Interviewer: The target is the replication initiation factor domain-containing protein from Enterobacteriaceae, possibly just one domain of it.

Target sequence: MTRVDSAHDVDKPGAWDELLGICLDVKREFRLKGDKRGDWDDFPEDGRTLYLGAPSSPIKARLYEKGKQPEYRQAGKPDWTRLELQISPQK

Starting minibinder: SNAALGQAKLVIRFLNDEKAEKPRKEASKVLEKVFEKASEKEEVETAAKLIKTFFEGLKKGLSNKEILEKMKKILEKILKELEN

Computed backbone of the complex, before any changes:
């Protein structure tokens, strides 16, 4: 089976906070491994990423502030948030 | 496993407007029943089907309620097969 990557975009005020809250609730409830990328404490304006699922997991997710990445800041969409899900081939 | 269930519930919960609250709860309930009976491989396959339904439905412009109803039908079919 080939790995499948899919993305969902939400671009509205408060999108990051709303979707992050859903992700963190799921992470806690199901004890998913997680990782943060970006300097959430000091430089959140540079864009934040949350990974859900271990690197070896057959299904992994990431949620990130797409509109704050250097390549996309000029688009004028600071609230643009993207969820990506990756389904890996099994055994 | 908890990882596959969590990821399946993530996409269900992302379909989060007020009109979708009842369908979200109904789909979640059937998903849990599937996971009580499914093997680990069947759990991953089920989660993958829901994830595909999520993205395909959004690309087609279906409402959150319509997507959740499709997920519920898929899950009910899977559950029926597992009970046999």
């Amino acid at each position: 089976m080939t790995r499948v990557d899919s993305a969902h975009d939400v671009d509205k005020p408060g999108a990051w906070d709303e979707l992050l809250g859903i992700c963190l609730d799921v992470k806690r409830e199901f004890r998913l491994k997680g990782d943060k990328r970006g300097d959430w404490d000091d430089f959140p304006e540079d864009g934040r990423t949350l990974y859900l699922g271990a690197p070896s997991s057959p299904i992994k997710a990431r949620l990130y502030e797409k509109g704050k990445q250097p390549e996309y800041r000029q688009a004028g969409k600071p609230d643009w948030t993207r969820l990506e899900l990756q389904i890996s081939p099994q055994k | 496993s908890n990882a596959a269930l969590g990821q399946a519930k993530l996409v269900i919960r992302f379909l989060n407007d007020e009109k979708a609250e009842k369908p979200r709860k109904e789909a979640s309930k059937v998903l849990e029943k599937v996971f009580e009976k499914a093997s680990e491989k069947e759990e991953v396959e089920t989660a993958a089907k829901l994830i595909k339904t999520f993205f395909e439905g959004l690309k087609k412009g279906l409402s959150n309620k319509e997507i959740l109803e499709k997920m519920k039908k898929i899950l009910e079919k899977i559950l029926k097969e597992l009970e046999n």

Designer: All the structures and binding outcomes here come from computation, and none has been measured.

Interviewer: What does Glu18Pro do in the binder's second helix?

Designer: Predicted affinity falls sharply. The binder's Glu18 has no lasting contact with the target, yet with proline there the complex cannot be modelled reliably. Proline restricts the backbone and lacks an amide hydrogen, so it may disturb the local fold.

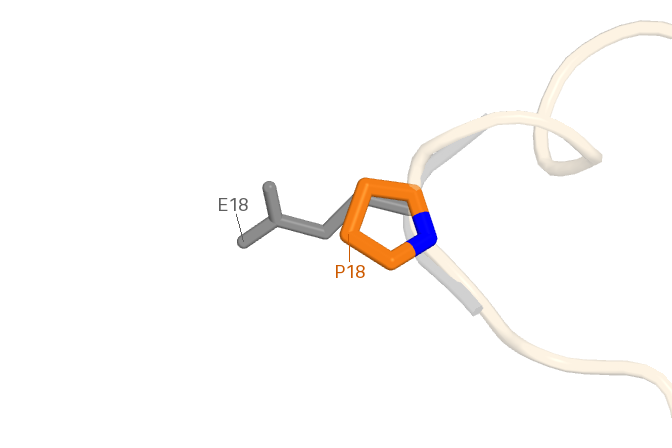
Glu18Pro overlaid on the earlier pose, with the old side chain gray and the new one orange; target residues, blue in close-ups, are too distant to be drawn. Here and below, any dashes link polar atoms that lie close in one sampled model; some don't hold up in repeat predictions, and the text doesn't count them.

Interviewer: And Glu45Gly, in the third helix?

Designer: It is strongly disfavored by the calculation. Glu45 only grazes the target's Gln90, but the glycine candidate has no dependable placement. Glycine's flexibility may weaken the helix that carries much of the binding face.

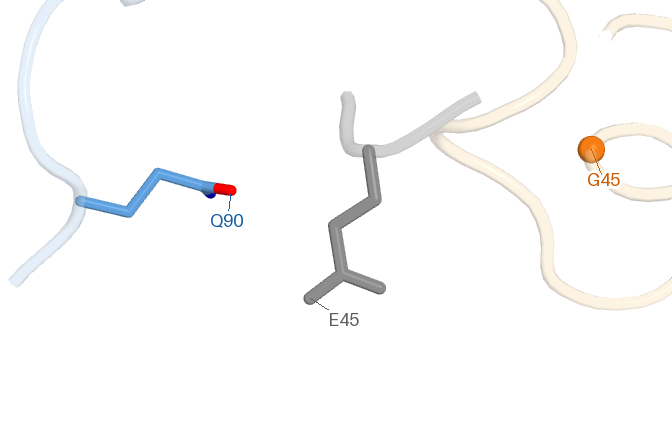
Glu45Gly overlaid on the earlier pose, with the target's Gln90.

Interviewer: How does Val44Met fare next door?

Designer: Predicted affinity decreases. Valine rests against the target's Pro58, Ile59 and Gln90. Methionine keeps Pro58 and Ile59 but trades Gln90 for Pro89. Both side chains are nonpolar, so the compact one probably fits this spot better than the long, flexible one.

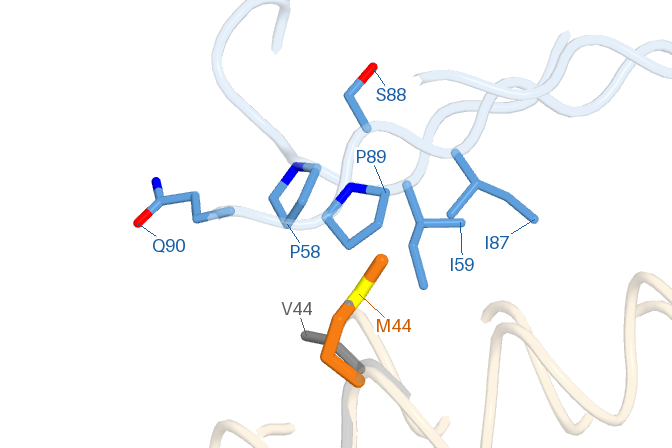
Val44Met with the target's Pro58, Ile59, Ile87, Ser88, Pro89 and Gln90.

Interviewer: What about Lys19Glu, in the second helix?

Designer: Predicted affinity rises, and this candidate becomes the working design. Neither side chain holds a contact with the target, so the contacts offer no explanation. A negative charge near the start of a helix can stabilize it, which is one possibility.

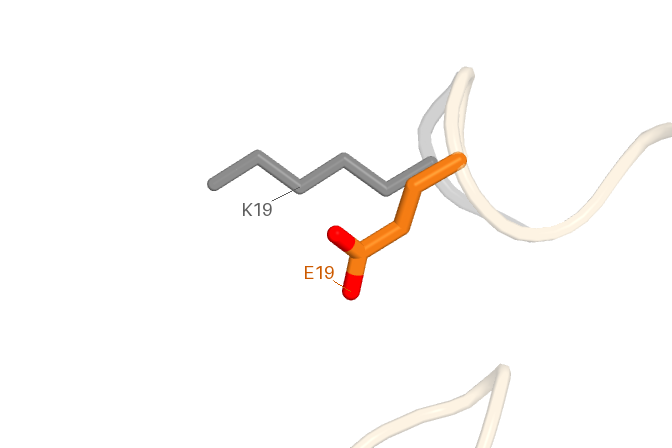
Lys19Glu, with no target residue near enough to draw.

Interviewer: With Glu19 in place, what comes of Asn16Phe, in the loop after the first helix?

Designer: The calculation disfavors it. Asparagine forms a hydrogen bond with the target's Glu18, whereas phenylalanine lies against that glutamate and Ile22. The new packing apparently does not repay the loss of a polar partner for the charged group.

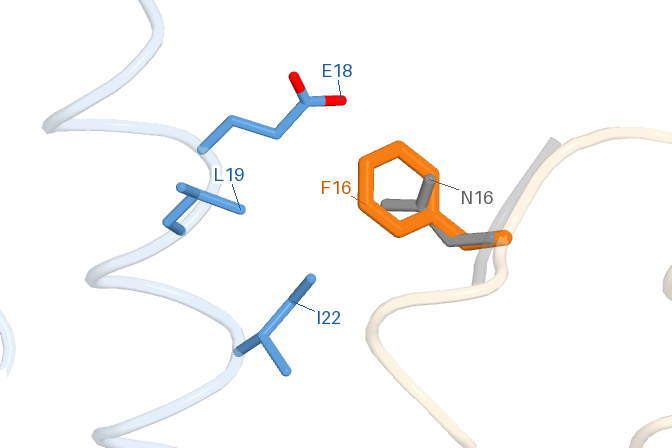
Asn16Phe with the target's Glu18, Leu19 and Ile22.

Interviewer: What happens with Ile51Asn, in the third helix?

Designer: Predicted affinity decreases by a wide margin. Isoleucine sits on the target's Ile59, Leu85 and Ile87, a hydrophobic strand surface. Asparagine keeps Leu85 and Ile87 and gains a hydrogen bond to the target's Ser6, but leaves Ile59. The binder's Val44 also loses Ile59, and its Gln7 loses a hydrogen bond to the backbone of the target's Leu52. A polar group here seems to unsettle the wider interface.

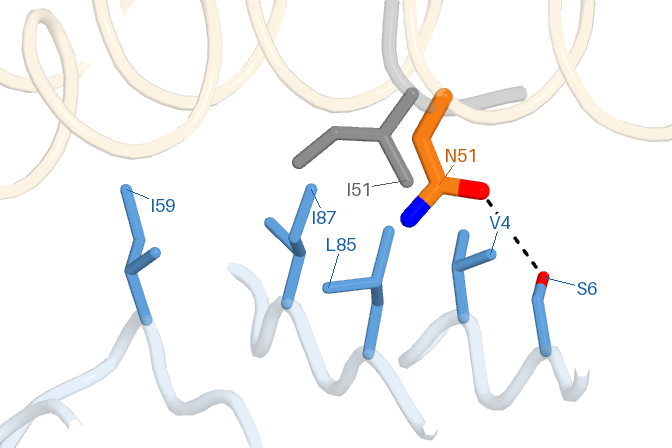
Ile51Asn with the target's Val4, Ser6, Ile59, Leu85 and Ile87.

Interviewer: And Phe55Leu, one turn along?

Designer: That substitution is heavily disfavored by the calculation. The phenylalanine ring spans the target's Ser6, Ala7, His8 and Leu85, and with leucine the binding arrangement becomes uncertain. Being hydrophobic is apparently not enough, and the broad, flat ring may be needed to cover these strands.

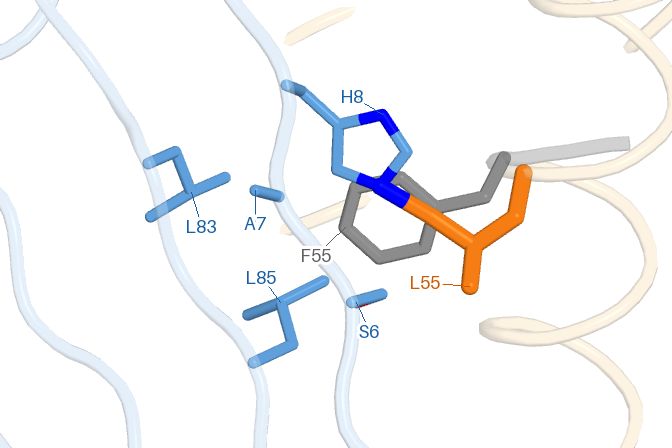
Phe55Leu with the target's Ser6, Ala7, His8, Leu83 and Leu85.

Interviewer: How does Arg13Ser do in the first helix?

Designer: Predicted affinity falls. Arginine lies against the target's Val26 and forms a salt bridge with Glu29 on the same target helix. Serine merely brushes the target's Ile22 and Val26. It has neither the reach nor the charge, which likely accounts for the decline.

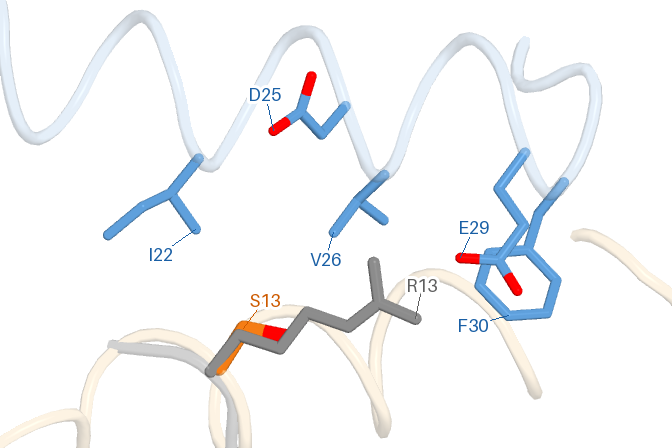
Arg13Ser with the target's Ile22, Asp25, Val26, Glu29 and Phe30.

Interviewer: What does Val44Glu give?

Designer: A large decrease in predicted affinity. Valine's fit against the target's Pro58, Ile59 and Gln90 gives way to a complex with no trustworthy geometry. Burying a charge beside proline and isoleucine is probably costly, which would explain why glutamate fares worse than methionine.

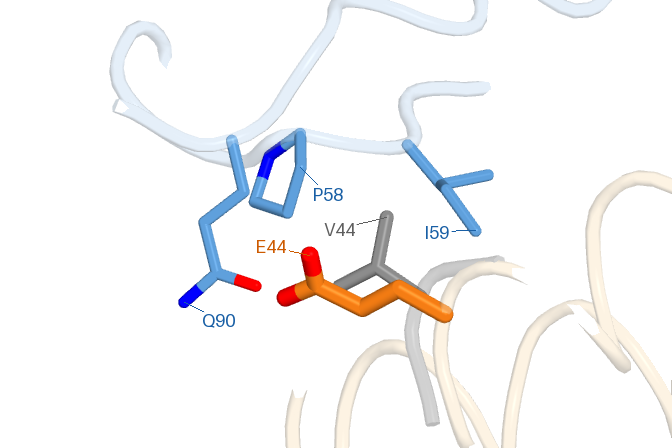
Val44Glu with the target's Pro58, Ile59 and Gln90.

Interviewer: What about Leu5Tyr, near the start of the first helix?

Designer: Predicted affinity falls steeply. Tyrosine meets the target's Phe30, as leucine does, but other contacts disappear. The binder's Gln7 loses its hydrogen bonds to the backbone of the target's Leu52 and Ile59, and the binder's Val44 comes off Ile59. The bulkier ring may shift how the whole binder sits.

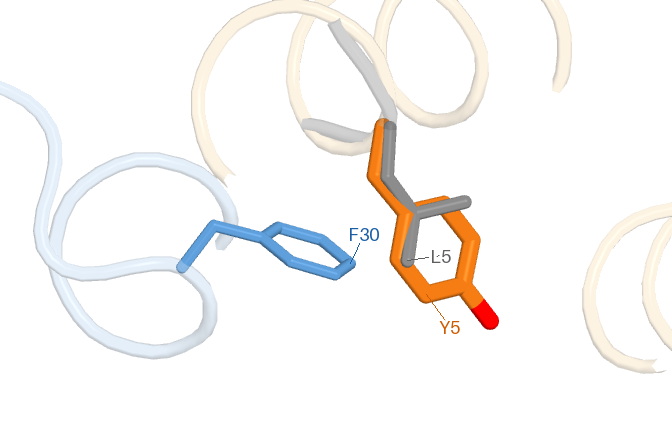
Leu5Tyr with the target's Phe30.

Interviewer: How is Arg13Val received?

Designer: The calculation strongly disfavors it. Arginine's contact with the target's Val26 and its salt bridge to Glu29 are replaced by no dependable binding mode. Like serine, valine is short and uncharged. Its branching near the backbone may be an added burden in this helix, though the contacts cannot show why it does worse.

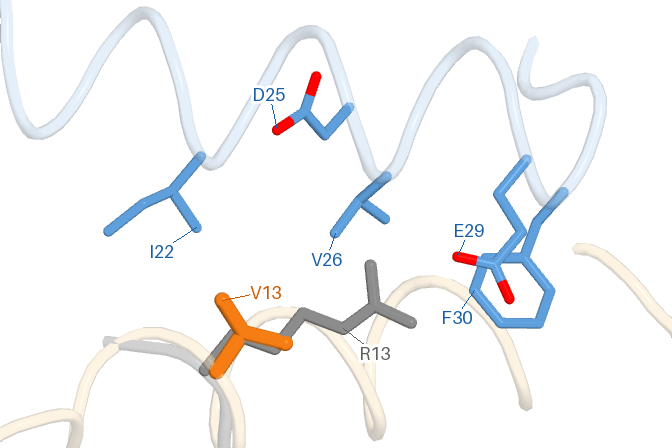
Arg13Val overlaid on the earlier pose, with the target's Ile22, Asp25, Val26, Glu29 and Phe30.

Interviewer: And Ala3Val, early in the same helix?

Designer: Predicted affinity decreases greatly. Alanine makes only glancing contact with the target's Leu32, and the valine candidate cannot be placed with confidence. The larger side chain may be crowded, or simply less suited to a helix.

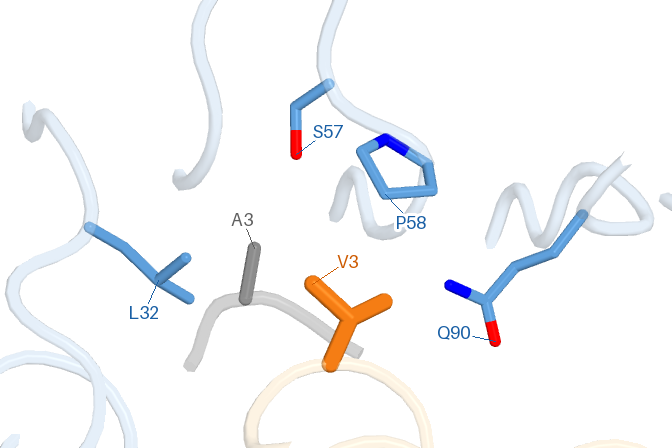
Ala3Val with the target's Leu32, Ser57, Pro58 and Gln90.

Interviewer: What follows from Leu10Gln, midway along that helix?

Designer: A steep fall in predicted affinity. Leucine nestles against Ile22, Cys23 and Val26 on the target's helix, while glutamine leaves the complex poorly defined. Those nonpolar surroundings probably offer a buried amide little to bond with.

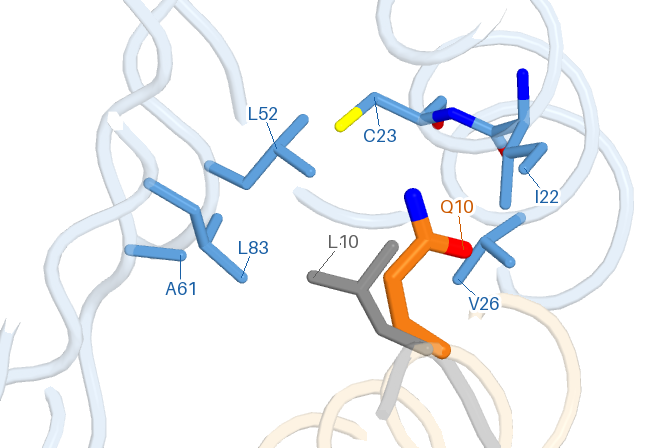
Leu10Gln overlaid on the earlier pose, with the target's Ile22, Cys23, Val26, Leu52, Ala61 and Leu83.

Interviewer: What about Ala3Gly?

Designer: It is strongly disfavored by the calculation. Glycine skims the target's Leu32 just as alanine does, so the contacts don't explain it. Glycine and valine are both poorer helix formers than alanine, and a less stable helix would fit both results.

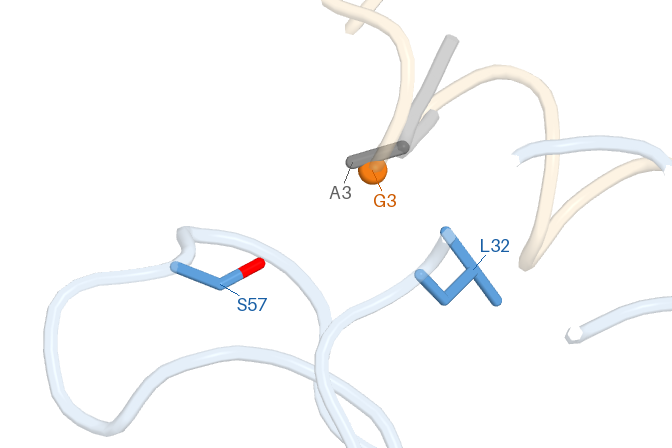
Ala3Gly with the target's Leu32 and Ser57.

Interviewer: How does Phe55Val turn out?

Designer: Predicted affinity falls a long way. Of the ring's target partners, Ser6, Ala7, His8 and Leu85, valine retains only Ser6. The binder's Ile51 also loses the target's Ile59. Together with the leucine result, this suggests that smaller aliphatic side chains cannot fill the ring's place.

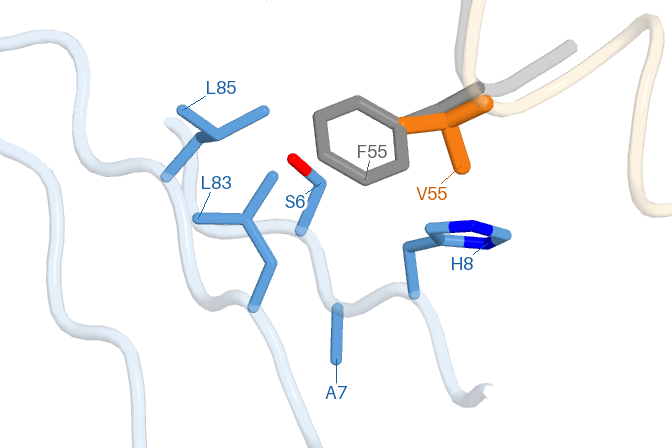
Phe55Val with the target's Ser6, Ala7, His8, Leu83 and Leu85.

Interviewer: What does Gln7Phe do in the first helix?

Designer: Predicted affinity increases, and the substitution joins Glu19 in the working design. Glutamine touches the target's Ile59 and hydrogen-bonds to the backbone of Leu52 and Ile59. Phenylalanine gives up those bonds and settles among the target's Leu32, Leu52, Gly53, Ile59, Lys60, Ala61 and Leu85. Filling this largely nonpolar pocket seems to be worth more than bonding to its backbone.

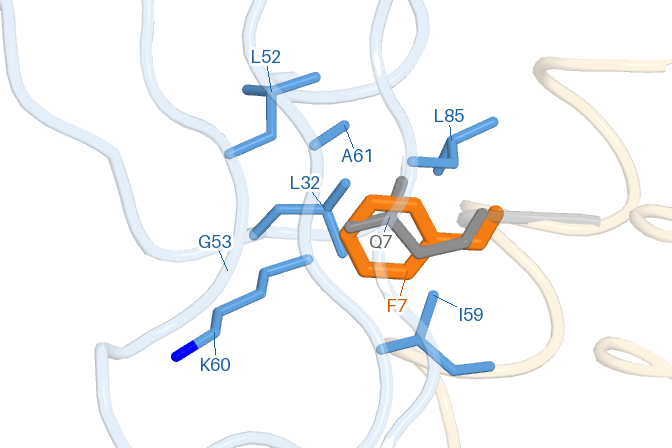
Gln7Phe with the target's Leu32, Leu52, Gly53, Ile59, Lys60, Ala61 and Leu85.

Interviewer: And Glu32Asp, in the binder's second helix?

Designer: The calculation favors it, so it enters the working design. Neither glutamate nor the shorter aspartate stays in contact with the target, and the binder's Phe7 no longer reaches the target's Leu85. The contacts leave this gain unexplained.

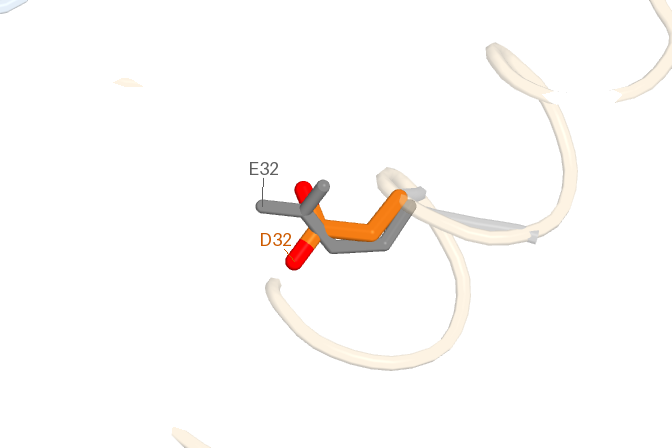
Glu32Asp, with no target residue near enough to draw.

Interviewer: Which design comes out best overall?

Designer: The one carrying Gln7Phe/Lys19Glu/Glu32Asp. Its predicted affinity rises far above that of the starting design, and its interface is modelled with confidence.

Final sequence: SNAALGFAKLVIRFLNDEEAEKPRKEASKVLDKVFEKASEKEEVETAAKLIKTFFEGLKKGLSNKEILEKMKKILEKILKELEN

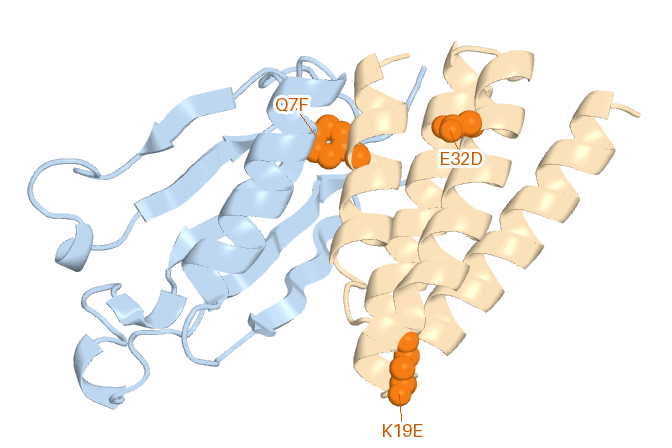
The whole final complex, with the target pale blue, the binder pale orange and the side chains that differ from the start as orange spheres.

Interviewer: So what does this target want from a binder?

Designer: The predictions favor a mostly hydrophobic face built from two helices. On the binder's first helix, they favor phenylalanine at position 7 for the pocket around the target's Leu52, Ile59 and Ala61. Leu10 suits the nonpolar side of the target's helix, and leucine is preferred to tyrosine at position 5, beside the target's Phe30. The binder's Phe14 also lies against that target helix, though no candidate tests it.

On the binder's third helix, they favor compact Val44 against the target's Pro58 and Ile59, hydrophobic Ile51 over Ile59, Leu85 and Ile87, and aromatic Phe55 across Ser6 to His8. Polar contacts are favored where the target offers an acidic partner: the binder's Arg13 for Glu29, and its Asn16 for Glu18. Away from the interface, the binder's Glu19 and Asp32 are preferred for reasons the contacts don't reveal.

The predictions argue against polar or charged groups at binder positions 10, 44 and 51, smaller aliphatic side chains at 55, and short, uncharged ones at 13. They also disfavor glycine at 3 or 45, valine at 3 and proline at 18, so a helical position can matter even when it makes little or no contact with the target.